Designing a nanobody against creatinine amidohydrolase

Target, bacterial creatinine amidohydrolase: MIEQIDPAAAWQFMLEHPEHVLIDVRDPIEFTMIGHPPGAHNVPLKFAPGWLVNPDFLEGVRQIVPDLATPVLLLCRSGQRSQEAAEQLSAAGYSKLYNIREGFEGPLDDSRHRSSRGGWRYRGLPWEQS

Starting nanobody, numbered sequentially along its chain: QVQLAESGGGLVQAGGSLRLSCAASGRILENGFMGWFRQAPGKERDFVAGITIRGGYTYYADSVKGRFTITRDNYKNTLYLQMDSLKPEDTAVYYCKGAAYDPDGRRRIPVWGQGTLVTVSS

Structure prediction before any mutation:
């Protein structure tokens, strides 16, 4: 079962369950330059700019999270890629999966700006960048 | 093996202050979280406050915001909870929680301290 979780609730869950793993499935450039939550592990699902599927995604997650019962939270830009990632992990036997709604940057508004209607960063949660 | 040891509990009058410490022996996850929880008699263990080891980002339960402050000394590998303006309802056994890898280095496991009793009298 894949649970949907809002960014603030995910942050609280992470503090309450320090054994969790947060997987950011965005492209490494997104993770590094746009920013990411503290403690996130970047395991890309797809690579920019062509959004080609990473054939090593499942193995990348297994190296970080070999125990299938570990709580895994998944984050992407706006929630779509992380849902796809959660579906692949569920099929691979992971039993405690949480898709973070809105992602890091959130959806586009009418002017095609992000972080104006939702997202981890819009909600004022902690984040870092390089 | 990672062990957590709380100290600093005791009896205090309402309005008073206490500072709890949680010393970690062994390797706590470097990109992990630590936190304080409490369990009042006959109740479930409740979240009190948490902090990220890297960056020091904090979060507090509503019942303690403005009165409690969580901090960590990375050099001493010690977590603290400063408790001010204590109330009788803060009476509980306080537990420190973190995470570490199991001995094989494969699984992330939660690690709890043994607890320290705080009693706040009227």
């Amino acid at each position: 079962m894949i649970e949907q979780i809002d960014p603030a609730a995910a942050w609280q869950f992470m503090l309450e369950h320090p054994e969790h793993v947060l997987i950011d499935v965005r492209d490494p450039i997104e993770f590094t330059m746009i920013g990411h939550p503290p403690g996130a592990h970047n395991v890309p699902l797809k690579f920019a700019p062509g959004w080609l599927v990473n054939p090593d995604f499942l193995e990348g997650v297994r190296q970080i999270v070999p125990d299938l019962a570990t709580p895994v939270l998944l984050l992407c830009r706006s929630g779509q890629r992380s849902q796809e990632a959660a579906e692949q992990l569920s099929a691979a036997g992971y039993s405690k999966l949480y898709n973070i709604r809105e992602g890091f940057e959130g959806p586009l508004d009418d002017s095609r700006h992000r972080s104006s209607r939702g997202g981890w960063r819009y909600r004022g949660l902690p984040w870092e960048q390089s | 093996q990672v062990q957590l040891a709380e100290s600093g509990g005791g009896l205090v009058q309402a309005g008073g202050s206490l500072r709890l410490s949680c010393a970690a022996s062994g390797r706590i996850l470097e990109n992990g979280f630590m936190g304080w929880f409490r369990q009042a008699p006959g109740k479930e263990r409740d979240f009190v406050a948490g902090i990220t080891i890297r960056g020091g980002y904090t979060y507090y339960a509503d019942s303690v915001k403005g009165r409690f402050t969580i901090t960590r000394d990375n050099y001493k590998n010690t977590l603290y909870l400063q408790m001010d303006s204590l109330k009788p309802e803060d009476t509980a056994v306080y537990y420190c929680k973190g995470a570490a890898y199991d001995p094989d280095g494969r699984r992330r496991i939660p690690v709890w301290g043994q607890g320290t009793l705080v009693t706040v009298s009227s």

All structures and binding effects described here were predicted by computation, and none was measured.

1. The first mutant carried F33->A in the binder's CDR1, where the phenylalanine lay against target W11, M14, L15, P18 and H20. Relative to the starting design, the edit made the predicted interaction much stronger, and the mutant became the running best. Alanine touched only target L15, while binder A99 gained contact with target E19. The ring had probably been too bulky to let the surrounding surfaces settle together.

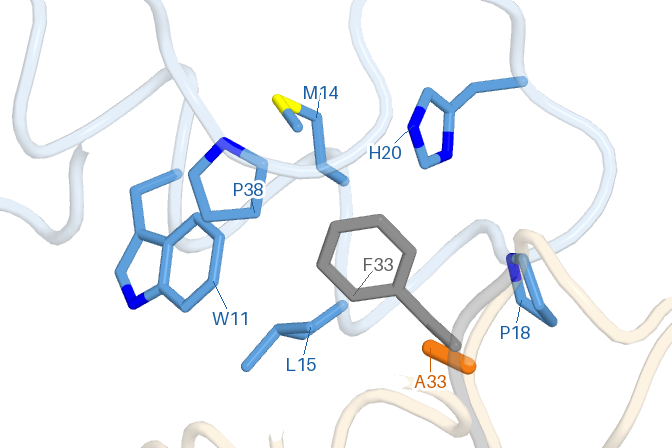
F33->A near target W11, M14, L15, P18 and H20, with the old side chain in gray, the new one in orange and target residues in blue. In every panel, a dashed line is a polar contact in that particular model; the text goes by what most predictions agree on, which may be fewer bonds.

2. G32->L added a side chain to the neighboring CDR1 glycine, which only grazed target P18. This variant looked like a far worse binder than the running best in the predictions, and G32 was kept. Leucine made only glancing contact with target P18 and H20. The loop may have needed the small size or backbone freedom of glycine.

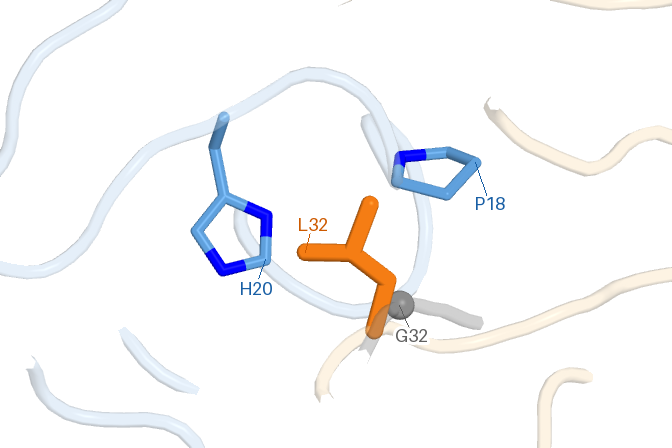
G32->L beside target P18 and H20.

3. Y59->W enlarged a CDR2 residue that rested on target W11, Q12 and L15 and formed a hydrogen bond to Q12. Calculations indicated that the edit strongly disfavored complex formation, and it was dropped. Tryptophan kept those interactions and reached target L125, while binder F47 gained contact with target Q12. The larger ring may have crowded the target helix, since touching more residues need not mean fitting better.

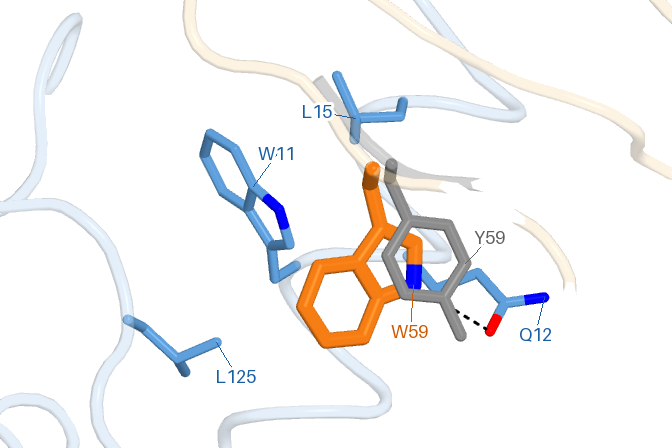
Y59->W with target W11, Q12, L15 and L125.

4. Y59->N replaced the same tyrosine, lying on target W11, Q12 and L15, with a short polar residue. The predicted verdict was a gain, and the edit joined A33 in the running best. Asparagine gave up target L15 but kept the W11 contact and the hydrogen bond to Q12. Binder F47 again reached target Q12, but it had also done so with tryptophan, so the likelier benefit was keeping the hydrogen bond with less bulk.

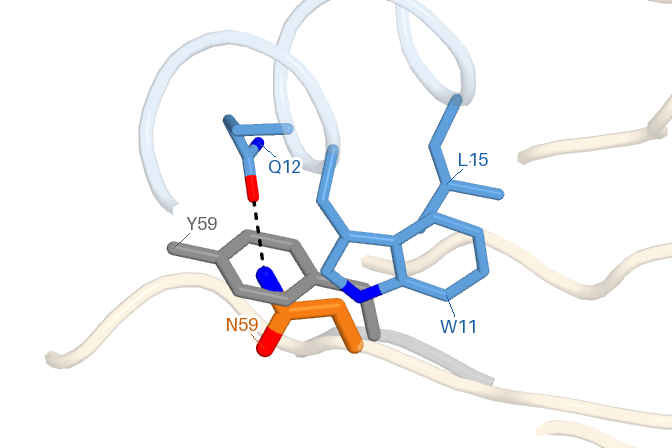
Y59->N with target W11, Q12 and L15.

5. K97->G removed a CDR3 side chain that donated a hydrogen bond to the backbone of target E16 and leaned on target P18. The mutant was expected to bind much less readily, so K97 stayed. No reliable bound arrangement emerged for the glycine, which left the cause uncertain. Losing the lysine's hold on the end of the target helix was a plausible explanation, as was a looser CDR3.

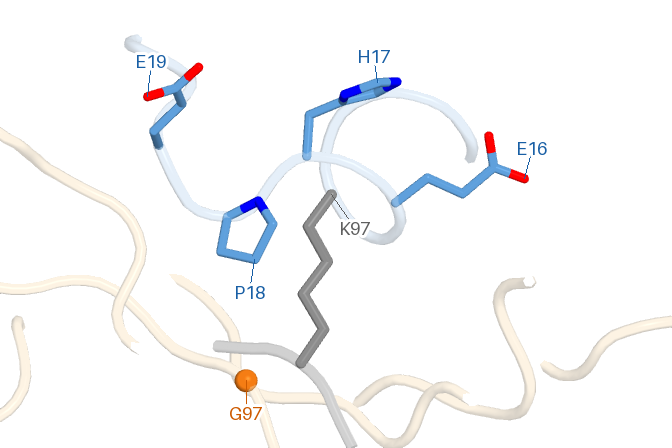
K97->G near target E16, H17, P18 and E19.

6. R108->K changed a CDR3 arginine that lay along target E19 and V21 and formed a hydrogen bond to the backbone of target H20. Relative to the running best, the modelled interaction became much weaker, and the edit was discarded. Lysine still touched E19 and V21, and binder N59 picked up target L15, but the hydrogen bond was gone. Because the positive charge was conserved, the reach and bonding geometry of arginine's guanidinium group probably mattered.

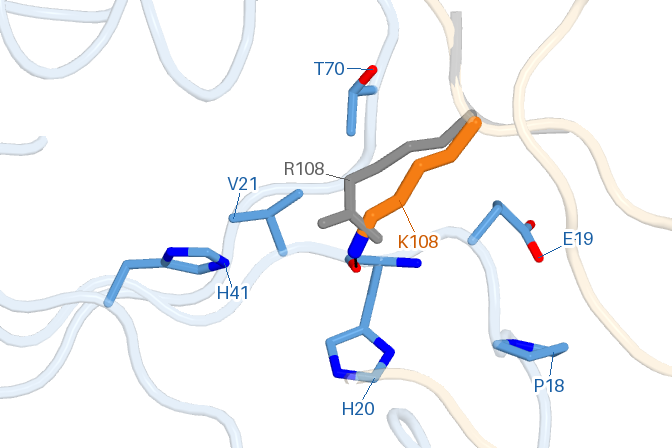
R108->K near target E19, H20 and V21.

7. R106->E reversed the charge of a CDR3 residue that merely brushed target P66. In the predictions, this variant looked like neither a better nor a worse binder, and the running best kept R106. Glutamate skimmed target P66 and D67. Tolerance of a charge reversal suggested that this peripheral side chain contributed little.

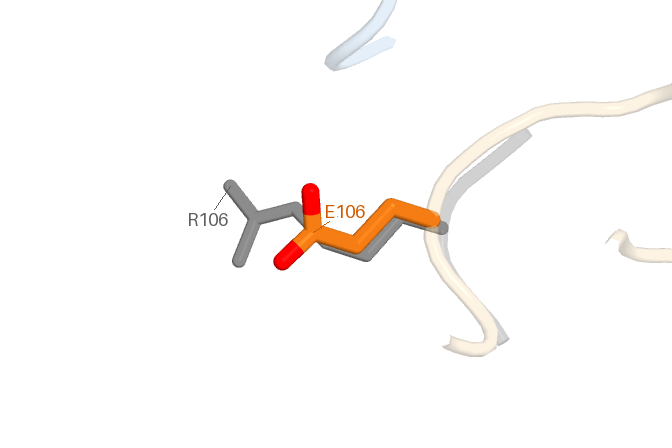
R106->E, with no target residue close enough to be drawn.

8. G50->T put a branched side chain on a CDR2 glycine that was in faint contact with target L15. Calculations indicated that the edit strongly disfavored complex formation, and G50 was retained. The threonine could not be placed against the target with confidence, so its contacts offered no explanation. There may simply have been no room for it beside L15.

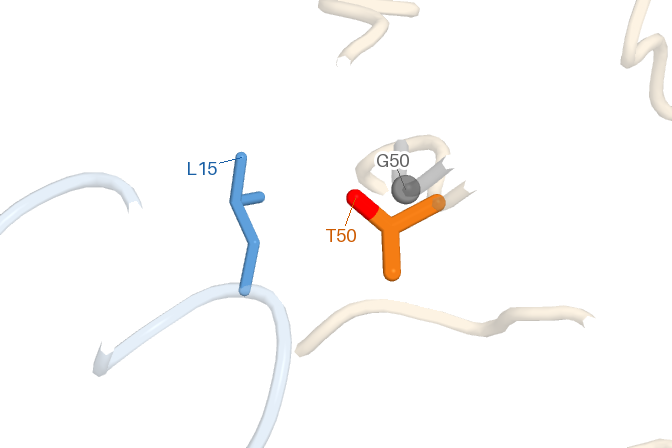
G50->T beside target L15.

9. N31->D exchanged an amide for a carboxylate at a CDR1 position that touched target G39. The computed verdict was a gain, and D31 was carried forward with A33 and N59. Aspartate kept the G39 contact and added a hydrogen bond to target H41. The two side chains are almost the same shape, so the benefit probably came from offering the histidine a better hydrogen bond acceptor.

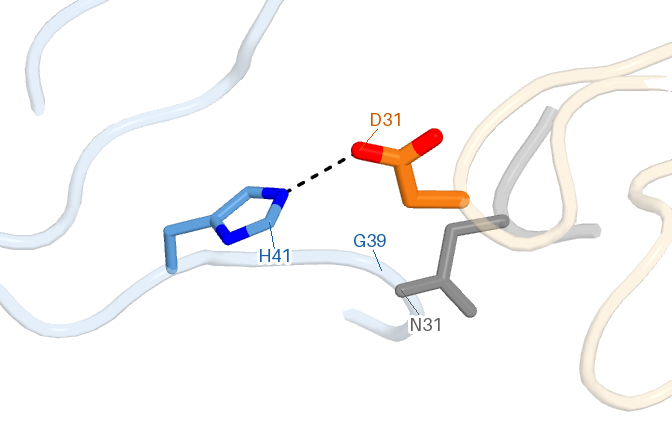
N31->D with target G39 and H41.

10. R107->K altered the CDR3 residue that sat against target D67. The mutant was predicted to bind about as readily as before, and R107 remained. Lysine made the same contact. Either positive side chain seemed adequate beside this acidic residue, in contrast to binder position 108, where the same exchange had removed a hydrogen bond.

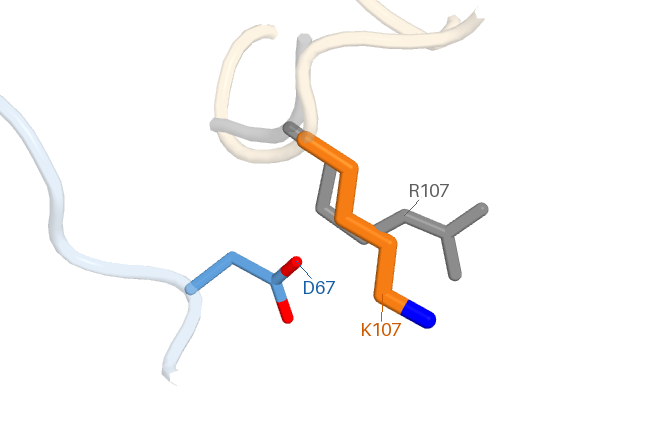
R107->K beside target D67.

11. P110->I replaced a CDR3 proline that rested against target E19. Relative to the running best, the predicted interaction was neither appreciably stronger nor weaker, and the edit was not adopted. Isoleucine also rested on E19, which suggested that a modest nonpolar surface sufficed and that the proline ring was not essential.

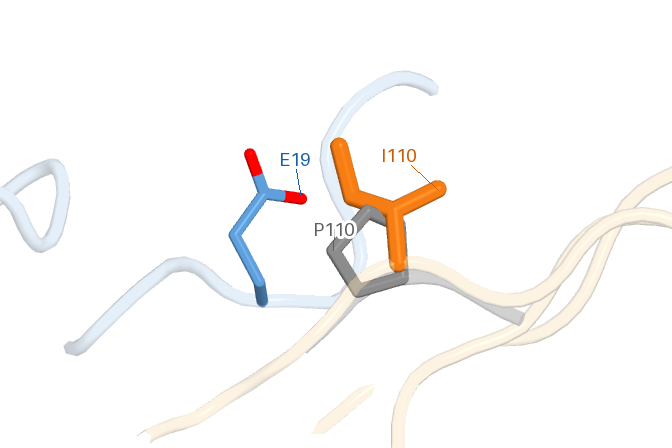
P110->I beside target E19.

12. G32->R placed a long, charged side chain at the CDR1 glycine that lightly touched target P18. The modelled variant looked like a far worse binder than the running best and was set aside. Arginine contacted target P18 and H20 and formed hydrogen bonds to H41 and to the backbones of H20 and G39. Binder N59 also gained contact with target L15, but binder R108 lost its bond to the H20 backbone. The new bonds apparently could not repay the cost of replacing glycine and disturbing an existing interaction.

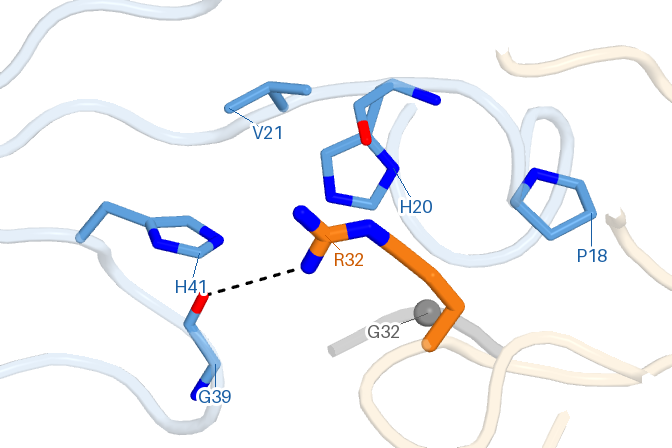
G32->R among target P18, H20, V21, G39 and H41.

13. D31->Q substituted a longer, neutral residue for the aspartate that touched target G39 and bonded to target H41. Calculations indicated that the edit disfavored complex formation, so D31 stayed. Glutamine only grazed G39 and H41, with no hydrogen bond. Elsewhere, binder N59 made closer contact with target W11, while binder R108 lost a bond to the backbone of target E19 that was present in the running best. Glutamine probably lacked the length and charge best suited to H41.

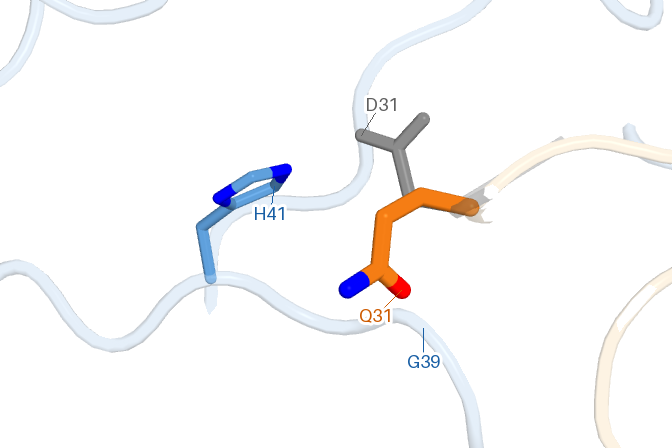
D31->Q with target G39 and H41.

14. G32->Y introduced an aromatic ring at the glycine bordering target P18. The predicted verdict was a large loss, and the running best was unchanged. Tyrosine lay against target W11, M14 and H20, part of the surface once covered by binder F33, and binder D31 lost its hydrogen bond to target H41. Aliphatic, charged and aromatic replacements had all fared badly, which pointed to limited space or a backbone shape that depended on glycine.

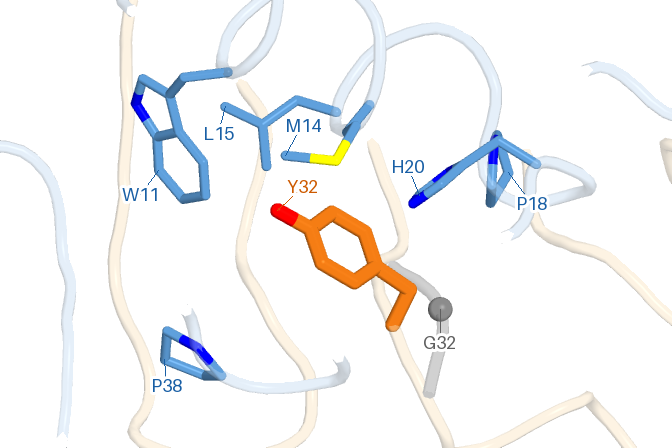
G32->Y near target W11, M14, P18 and H20.

15. D31->P put a rigid ring in place of the aspartate that met target G39 and H41. The mutant was expected to bind less readily, and the edit was dropped. Proline preserved the G39 contact, but its side chain could not form a hydrogen bond to H41. That loss was the likely cause, although a constrained CDR1 backbone may have contributed.

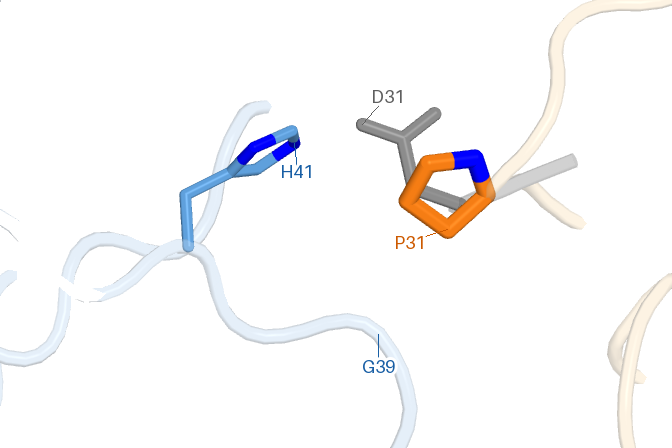
D31->P with target G39 and H41.

16. T52->S removed a methyl group from a CDR2 residue lying against target W11. By prediction, the variant looked like about as good a binder as the running best, which kept T52. Serine still touched W11, and binder R54 gained contact with target P38. The methyl group therefore appeared dispensable.

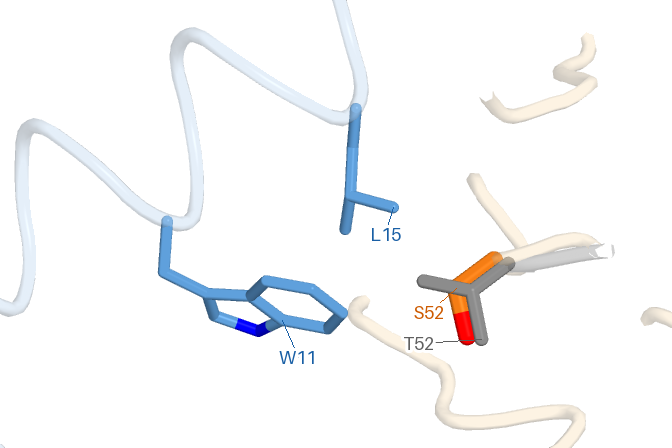
T52->S near target W11 and L15.

17. D31->Y set a large aromatic residue where aspartate contacted target G39 and accepted a hydrogen bond from target H41. Calculations indicated that the edit disfavored complex formation, and D31 was retained. Tyrosine lay against G39 and H41 without a hydrogen bond, and binder R108 lost its bonds to the backbones of target E19 and H20. Every alternative to aspartate at this position had lacked the H41 bond, which supported that bond as the source of its advantage.

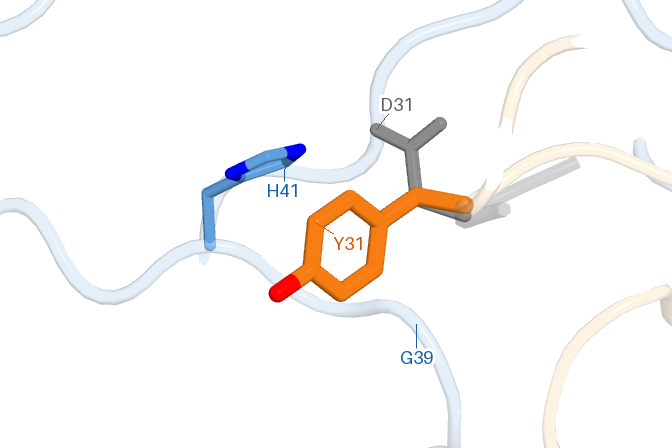
D31->Y with target G39 and H41.

The best design overall combined N31->D + F33->A + Y59->N. It was predicted to bind far better than the starting nanobody, and its interface was modelled with confidence.

Final sequence: QVQLAESGGGLVQAGGSLRLSCAASGRILEDGAMGWFRQAPGKERDFVAGITIRGGYTNYADSVKGRFTITRDNYKNTLYLQMDSLKPEDTAVYYCKGAAYDPDGRRRIPVWGQGTLVTVSS

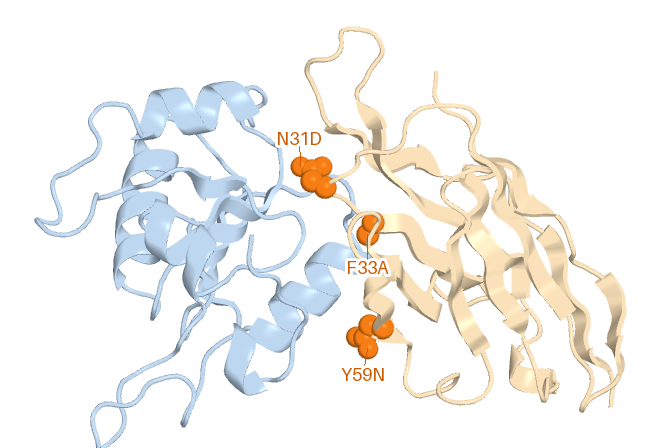
The whole final complex, with the target in pale blue, the binder in pale orange and the side chains from N31->D + F33->A + Y59->N as orange spheres.

Against this target, the predictions favored compact side chains at binder positions 33 and 59, facing the helix that carries target W11 to E16. Alanine at 33 touched target L15, and asparagine at 59 formed a hydrogen bond to target Q12. Binder F37, F47 and Y57 also lay against this helix, although their importance was never tested. A starting salt bridge between binder R54 and target E128 was absent from the final model.

Beyond the helix face, the predictions favored well-placed hydrogen bonds: aspartate at binder position 31 for target H41, lysine at 97 for the backbone of target E16, and arginine at 108 for the backbones of target E19 and H20. There was more freedom at binder positions 52, 106, 107 and 110, where the replacements tried made little difference.

The predictions favored keeping glycine at binder positions 32 and 50, avoiding large rings at 33 and 59, and avoiding replacements that gave up the hydrogen bonds at 31, 97 and 108, even when the charge was preserved.